Changing a minibinder against a sigma-70 family sigma factor

The target is a sigma-70 family RNA polymerase sigma factor from Myxococcota: MTEPDDSSLLAAWRQGDRVAGSALFRRHFTALYRFFATKVGDAQASDLAQSTFLAAVEARDRLRPDTHVRAYLFGIARRQLLMLLRTRGRRGTADPLLESCADAMLPSPSTIIAHGQQEALAVRALRRIPLDLQMLIELHYWEGLPTDRLAEIFEVPRGTIKSRLSRARQEARLALERLIDDPQLRQSSVRDFERWVGRLRDAVPDAPDEPAR

The starting design is a minibinder of 66 residues: QSDRDAGYVLFLLARLNSRSVRRARASGGNPERLSAYLDRYERIIAYASRYYPPEEVEEMRSLFLR

In silico complex, binder last:
Amino acid sequence: MTEPDDSSLLAAWRQGDRVAGSALFRRHFTALYRFFATKVGDAQASDLAQSTFLAAVEARDRLRPDTHVRAYLFGIARRQLLMLLRTRGRRGTADPLLESCADAMLPSPSTIIAHGQQEALAVRALRRIPLDLQMLIELHYWEGLPTDRLAEIFEVPRGTIKSRLSRARQEARLALERLIDDPQLRQSSVRDFERWVGRLRDAVPDAPDEPAR
Amino acid sequence: QSDRDAGYVLFLLARLNSRSVRRARASGGNPERLSAYLDRYERIIAYASRYYPPEEVEEMRSLFLR
Repeated sequence: MTEPDDSSLLAAWRQGDRVAGSALFRRHFTALYRFFATKVGDAQASDLAQSTFLAAVEARDRLRPDTHVRAYLFGIARRQLLMLLRTRGRRGTADPLLESCADAMLPSPSTIIAHGQQEALAVRALRRIPLDLQMLIELHYWEGLPTDRLAEIFEVPRGTIKSRLSRARQEARLALERLIDDPQLRQSSVRDFERWVGRLRDAVPDAPDEPAR
Repeated sequence: QSDRDAGYVLFLLARLNSRSVRRARASGGNPERLSAYLDRYERIIAYASRYYPPEEVEEMRSLFLR
């Protein structure tokens, strides 16, 4: 038997099937946790993932039957993150979308450092580019969201997403080059950048209470 | 207990929220964090009260108070 897709689970959940709601939660919670962890670290990532999913629970009966659940969840997640960062920025700091997580001195995920030097360097590089570009790279490469879904999440035209992805890749490569002094490691890391960006998804640990698959 | 968590997303959220409260208290009890977690608890209970029997709602409350 194939696993039910998100549309089937959402329809069942709206009809009162509590187990379908739990299946949607389990399917998506780890992705939400990873999204937050690379920006605000482990301590707040679970809290923001919980708030994101609760907002989706509260909106359940208003969702369209053809809602792309993962894109909807990351739309909420982006807004939750921006709200948190604007509160931190009230003391006269710059627009949080234009700063990097590293420049804002946001906590990094502690467990990525334990996985290996290349993975740690790549996460450090991603955290040094403007936040809106970091989010875009992660959602595209880790969560597999196509440009039309990214356009919905970021509330911009699809052509804007394509040009931002091109810029995000360039900025991430430059940030990685600046972090590496060893010429052999630098050459290897830059040459395979797009390949190992996808592998970084697995280096961010699961949430402490991740539901079973 | 774990079988119920598997079947009900609200019990999962209540348990996770309770862990957040314990963590915040253990690290100094930041009032703004605790207030946010209590607000989230109230939202979970408000939603559950519309759709779940009172006995289940009270069980969710007990998870928070632990």

The site is mostly helical. The target offers a hydrophobic patch of Phe25, Phe29, Phe53, Leu54 and Val57, bordered by polar residues including Arg18, Ser22, Asp47, Gln50, Glu58, Arg60 and Asp61. The binder lays its first two helices across this surface, with further contacts from its loops and third helix. Every structure and outcome here is a prediction, and none rests on a binding measurement. Each round alters the best design so far, the incumbent.

Round 1 puts proline in place of the binder's Val9, which rests on the target's Gly21, Phe25 and Phe53, and glutamate in place of Arg43, which touches target Leu54 and pairs with Glu58. The variant is expected to be a weaker binder and is dropped. It has no reliable placement on the target, but proline may distort the first helix, and glutamate would face a like charge.

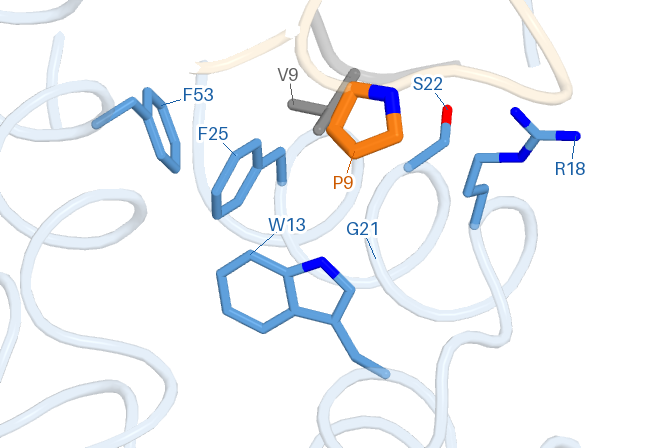
Proline in place of Val9, with the old side chain gray, the new one orange, and target residues including Gly21, Phe25 and Phe53 blue. Each close-up shows one of several predicted models, with close polar atoms joined by dashes; the description keeps to bonds found in a majority of the models.

Round 2 tries glutamate in place of Arg23, which has no lasting contact, and aspartate in place of Tyr52, which lies against the target's Arg18. A weaker binder is expected, so the starting design stays. The docking is too uncertain to show which change is responsible.

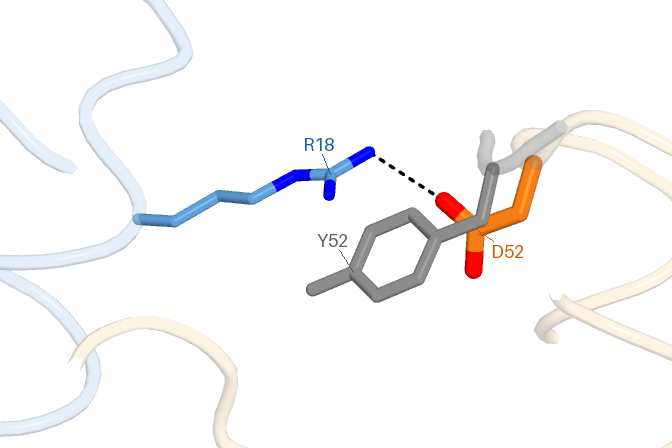
Aspartate in place of Tyr52, beside target Arg18.

Round 3 combines glutamate in place of Asp5, tyrosine in place of Leu13 and glutamate in place of Arg43. Asp5 has no steady partner, Leu13 sits among the target's Phe25, Gln50 and Leu54, and Arg43 reaches its Leu54 and Glu58. This design is expected to be a much weaker binder. No dependable complex emerges; tyrosine may crowd the patch, adding to possible repulsion at position 43.

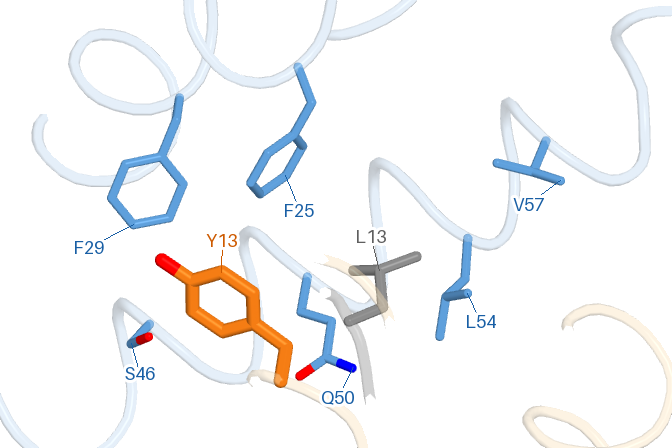
Tyrosine in place of Leu13, with target Phe25, Gln50 and Leu54.

Round 4 places valine in place of Leu12, which touches target Phe25, and phenylalanine in place of Ile44, which touches target Leu54. The expectation is a far weaker binder. With the binding mode unresolved, I can only suspect that the ring is too bulky or that valine suits the helix poorly.

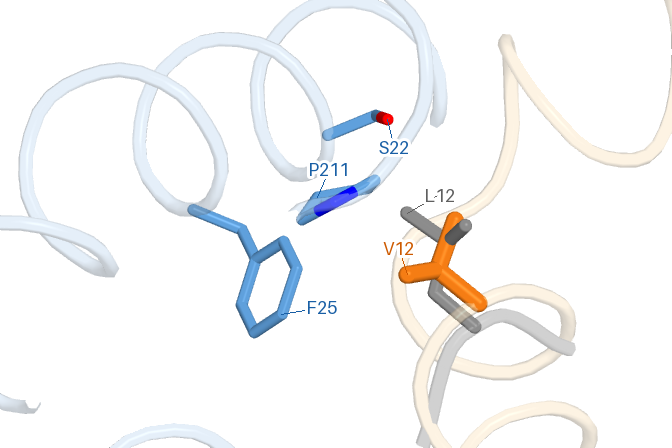
Valine in place of Leu12, with target Ser22, Phe25 and Pro211.

Round 5 has glutamine in place of Arg19, which grazes target Asp209, and tryptophan in place of Ile44, the neighbour of target Leu54. It is expected to be a weaker binder than the start. Its position on the target is unsettled, though a second setback with an aromatic residue at 44 suggests limited room there.

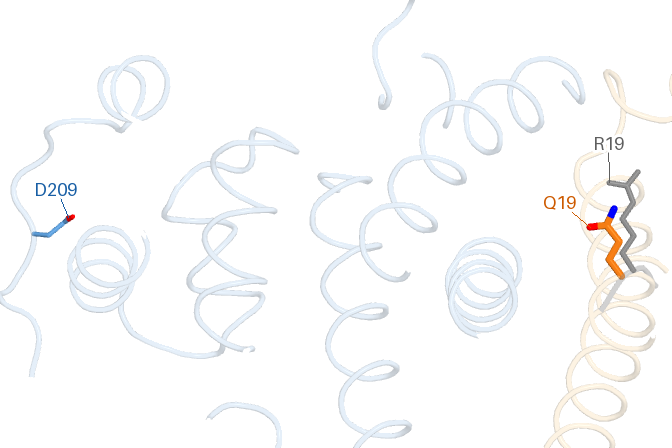
Glutamine in place of Arg19, near target Asp209.

Round 6 brings arginine in place of Ala6, which has backbone hydrogen bonds with the target's Ser22 and Arg26, and aspartate in place of Tyr52, against target Arg18. The pair is expected to make a stronger binder and becomes the incumbent. Arg6 holds no steady contact, while Asp52 forms a salt bridge with Arg18. That bridge is the likelier explanation, but the same aspartate was in the losing round 2, so the accompanying change matters.

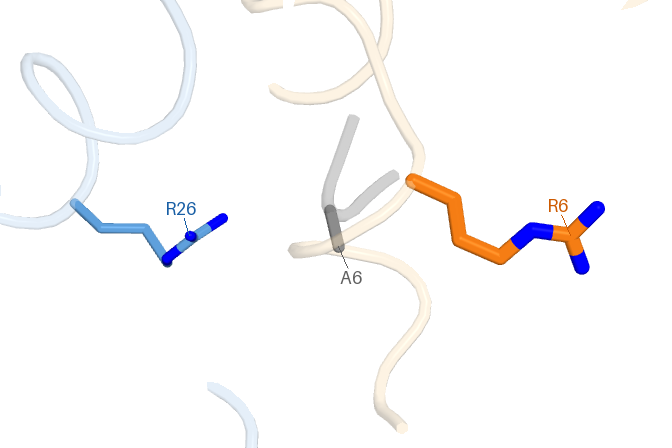
Arginine in place of Ala6, near target Arg26.

Round 7 tests asparagine in place of Gly7, alanine in place of Val9 and lysine in place of Ser20. On the target, Gly7 has a backbone hydrogen bond with Ser22, Val9 touches Phe25, Phe53 and Val57, and Ser20 bonds to Asp47 and Gln50. A much weaker binder is expected. There is no trustworthy arrangement to inspect, but lysine may be too long to reproduce the serine's hydrogen bonds.

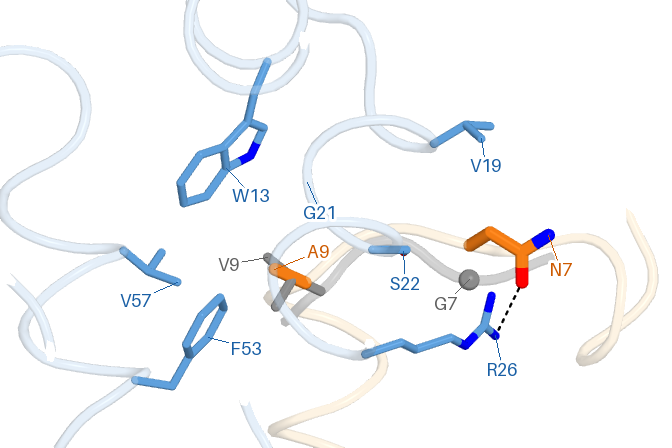
Alanine in place of Val9 and asparagine in place of Gly7, with target Ser22, Phe53 and Val57.

Round 8 puts glycine in place of Val9, on the hydrophobic patch, and lysine in place of Glu56, a salt-bridge partner of target Arg18. The result is expected to be a weaker binder. Gly9 and the binder's Tyr8 gain backbone hydrogen bonds with target Ser22, but the valine's packing is gone and Lys56 finds no partner. Either loss could account for the outcome.

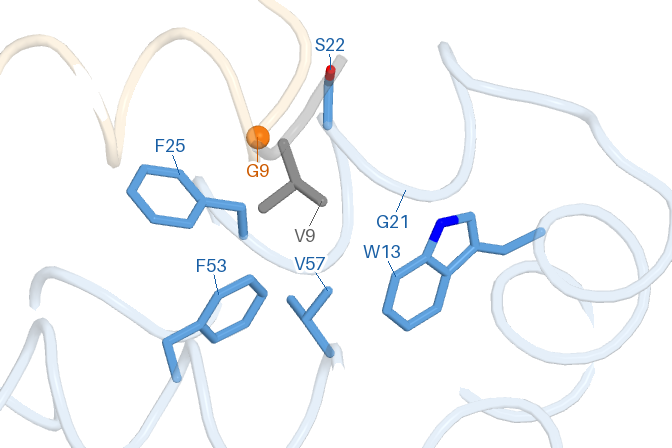
Glycine in place of Val9, with target Ser22, Phe25, Phe53 and Val57.

Round 9 introduces serine in place of Tyr8, which leans on target Arg18, and phenylalanine in place of Tyr47, which covers target Val57 and Glu58 and hydrogen-bonds to the Val57 backbone. This is expected to be a much stronger binder, and both changes are kept. Both new residues retain the packing contacts. Elsewhere, binder Arg33 pairs with target Asp47 and binder Pro53 meets Arg18, while Asp52 loses its bridge. The tyrosine hydroxyl at 47 seems dispensable, and the interface may settle better, though neither change can be credited alone.

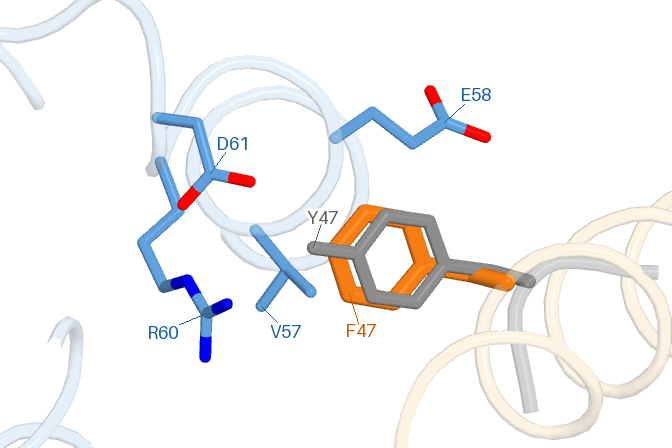
Phenylalanine in place of Tyr47, with target Val57, Glu58, Arg60 and Asp61.

Round 10 alters two neighbours of target Arg18, with phenylalanine in place of Pro53, which rests against it, and methionine in place of Glu56, which pairs with its charge. A far weaker binder is expected. Both replacements touch Arg18, but the salt bridge disappears and binder Leu10 leaves target Val57. As in round 8, removing the acid may be costly; losing proline could also loosen the loop.

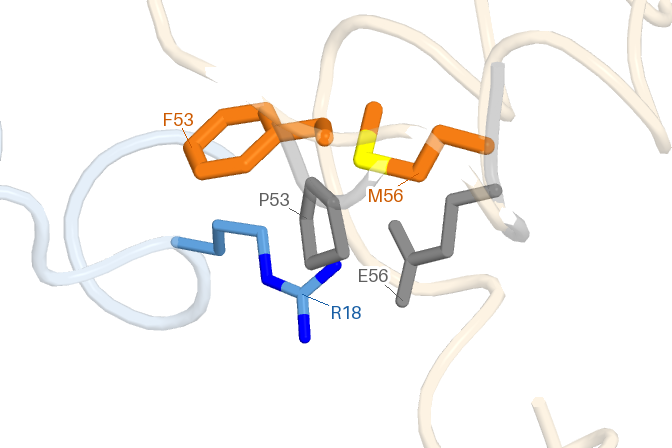
Phenylalanine in place of Pro53 and methionine in place of Glu56, around target Arg18.

Round 11 uses methionine in place of Arg43, which contacts target Leu54 and Glu58, and threonine in place of Phe47, which lies over target Val57 and Glu58. The variant is expected to be a much weaker binder. Met43 keeps Leu54 but cannot form the salt bridge, and Thr47 hydrogen-bonds to Glu58 but gives up Val57. Binder Ser20 also loses target Gln50, and Leu13 takes over from Val9 on target Phe53. The new hydrogen bond is probably poor compensation.

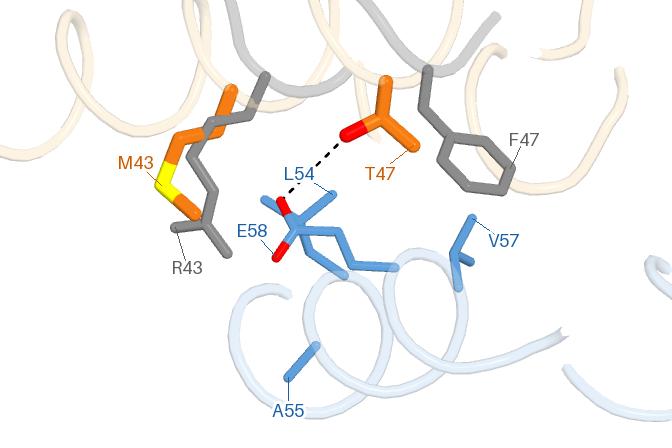
Threonine in place of Phe47 and methionine in place of Arg43, with target Leu54, Val57 and Glu58.

Round 12 sets tryptophan in place of Arg23, which only brushes the target's Ala43, Ser46 and Asp47, and threonine in place of Arg33, which bridges to Asp47. The expected result is a far weaker binder. Neither newcomer engages the target, and the binder's Ser20 and Tyr37 lose their hydrogen bonds to Asp47. The arginines may help organize the polar network around this acid.

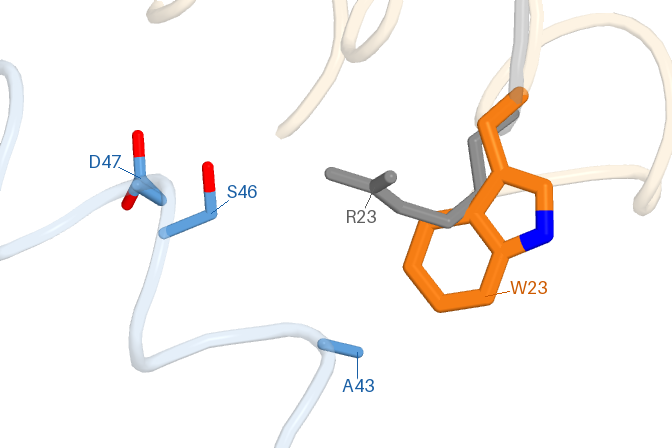
Tryptophan in place of Arg23, near target Ala43, Ser46 and Asp47.

Round 13 has isoleucine in place of Val9, tyrosine in place of Leu13 and asparagine in place of Leu16. All three originals touch target Phe25; Val9 also reaches its Trp13, Gly21, Phe53 and Val57, Leu13 its Leu54, and Leu16 its Phe29 and Gln50. Together the changes are expected to give a much weaker binder. No clear docking results, plausibly because added bulk and polarity spoil the hydrophobic face.

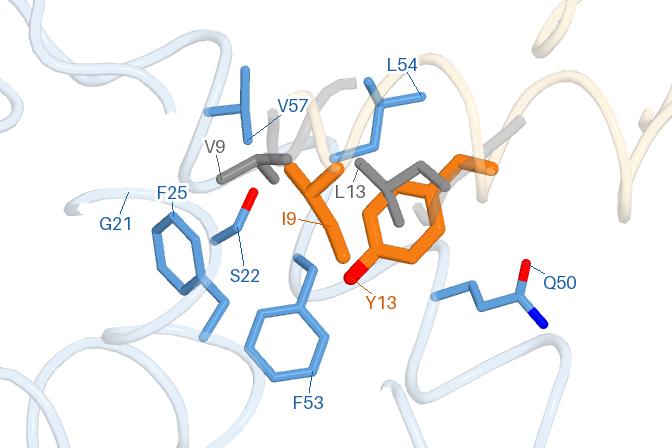
Isoleucine in place of Val9 and tyrosine in place of Leu13, with target Phe25, Phe53 and Leu54.

Round 14 tries alanine in place of Val9, in that same pocket, and histidine in place of Tyr51, which touches target Arg60 and hydrogen-bonds to Asp61. Binding is expected to be about the same, and the incumbent stays. Ala9 reaches only target Gly21, while His51 hydrogen-bonds to Arg60. Either the valine matters less than its contacts suggest, or the histidine offsets the loss.

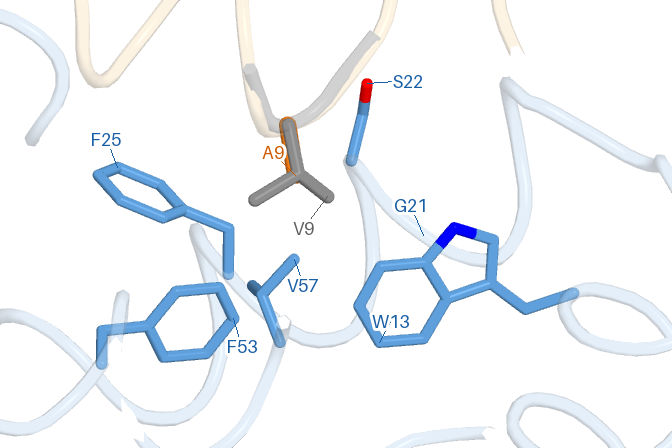
Alanine in place of Val9, with target Trp13, Gly21, Phe25 and Phe53.

Round 15 puts lysine in place of Arg4, which has no regular contact, and leucine in place of Ile44, against target Leu54. This is expected to be a far weaker binder. Lys4 stays free, Leu44 still meets Leu54, and binder Leu10 loses target Val57. Side-chain shape at 44 may matter, but the contacts hardly explain so large an effect.

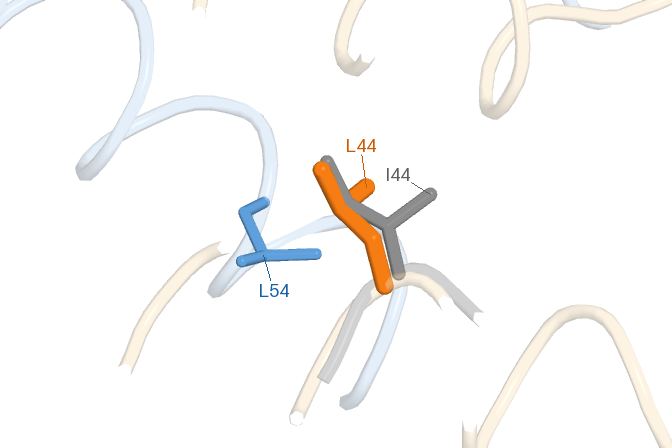
Leucine in place of Ile44, beside target Leu54.

Round 16 combines asparagine in place of Gly7, asparagine in place of Leu12 and glutamate in place of Tyr51. On the target, Gly7 bonds through backbone with Ser22, Leu12 touches Ser22 and Phe25, and Tyr51 meets Arg60 and Asp61. A stronger binder is expected, and all three changes go forward. Asn7 keeps the backbone bond, Asn12 still touches Phe25, and Glu51 forms a salt bridge with Arg60 despite the nearby negative Asp61. Binder Asp52 regains target Arg18, while Pro53 leaves it and Arg33 loses its bridge. The new charge pairs may outweigh those losses.

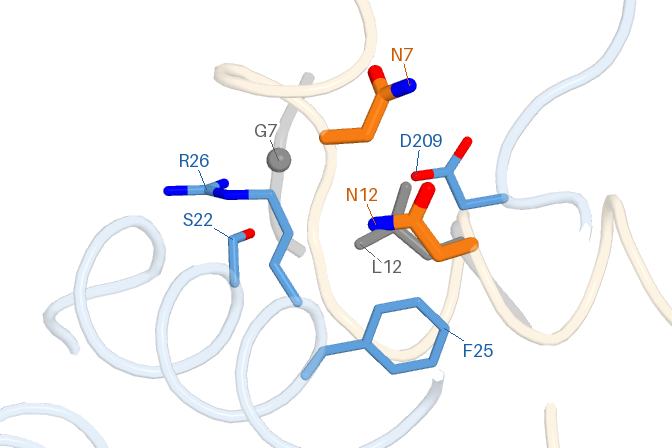
Asparagine in place of both Leu12 and Gly7, with target Ser22, Phe25 and Arg26.

Round 17 tests aspartate in place of Asn17, which has a backbone hydrogen bond with target Gln50, and leucine in place of Arg33, now only skimming target Asp47. The variant is expected to be a weaker binder and is set aside. Asp17 keeps the bond, Leu33 has no steady contact, and binder Asn7 loses target Ser22. A more negative binder surface may suit the Asp47 region poorly.

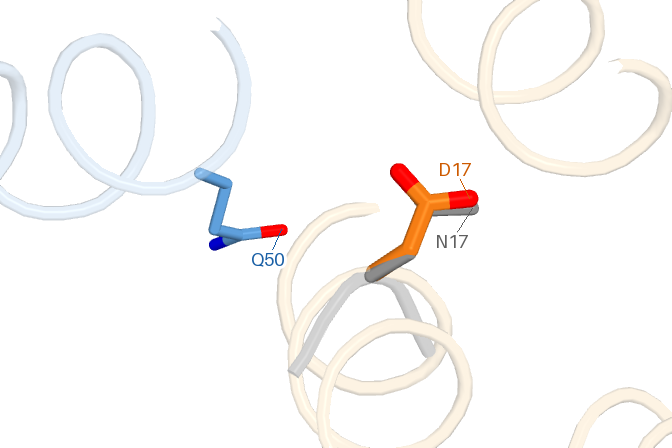
Aspartate in place of Asn17, beside target Gln50.

The best design is that of round 16, carrying Arg6, Asn7, Ser8, Asn12, Phe47, Glu51 and Asp52. Its interface is confidently modelled, and it is expected to be a much stronger binder than the start. Its sequence is: QSDRDRNSVLFNLARLNSRSVRRARASGGNPERLSAYLDRYERIIAFASREDPPEEVEEMRSLFLR

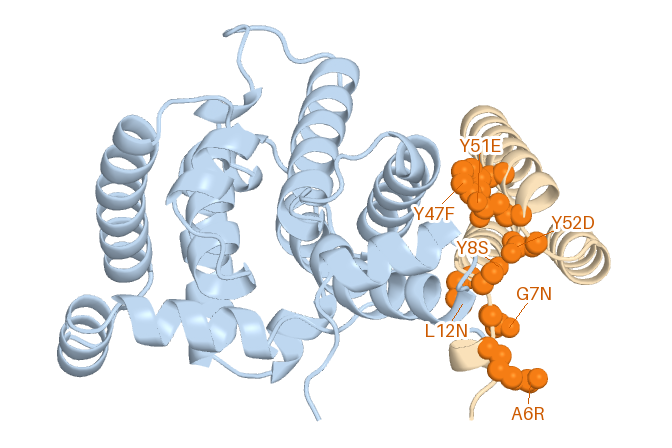
The final complex, with the target pale blue, the binder pale orange and side chains that differ from the start as orange spheres.

The predictions favor a binder that covers the target's hydrophobic patch with aliphatic side chains, namely Val9, Leu10, Leu13, Leu16 and Ile44, and lays Phe47 over target Val57 and Glu58. Position 12 accepts asparagine, and position 9 tolerates alanine in one combination. The binder's Asn17, Ser20, Tyr37 and Arg40 supply hydrogen bonds around target Asp47 and Gln50, although Tyr37 and Arg40 are never varied. At the rim, complementary charge is favored: Arg43 for target Glu58, Glu51 for target Arg60, Asp52 and Glu56 for target Arg18, and Asp5 for target Arg26.

Because the changes always come in groups, what to avoid is an inference. The predictions disfavor designs with proline or glycine at binder position 9, tyrosine at 13, asparagine at 16, lysine at 20, or an aromatic residue or even leucine at 44, along with those that give up the charges of Arg33, Arg43 or Glu56.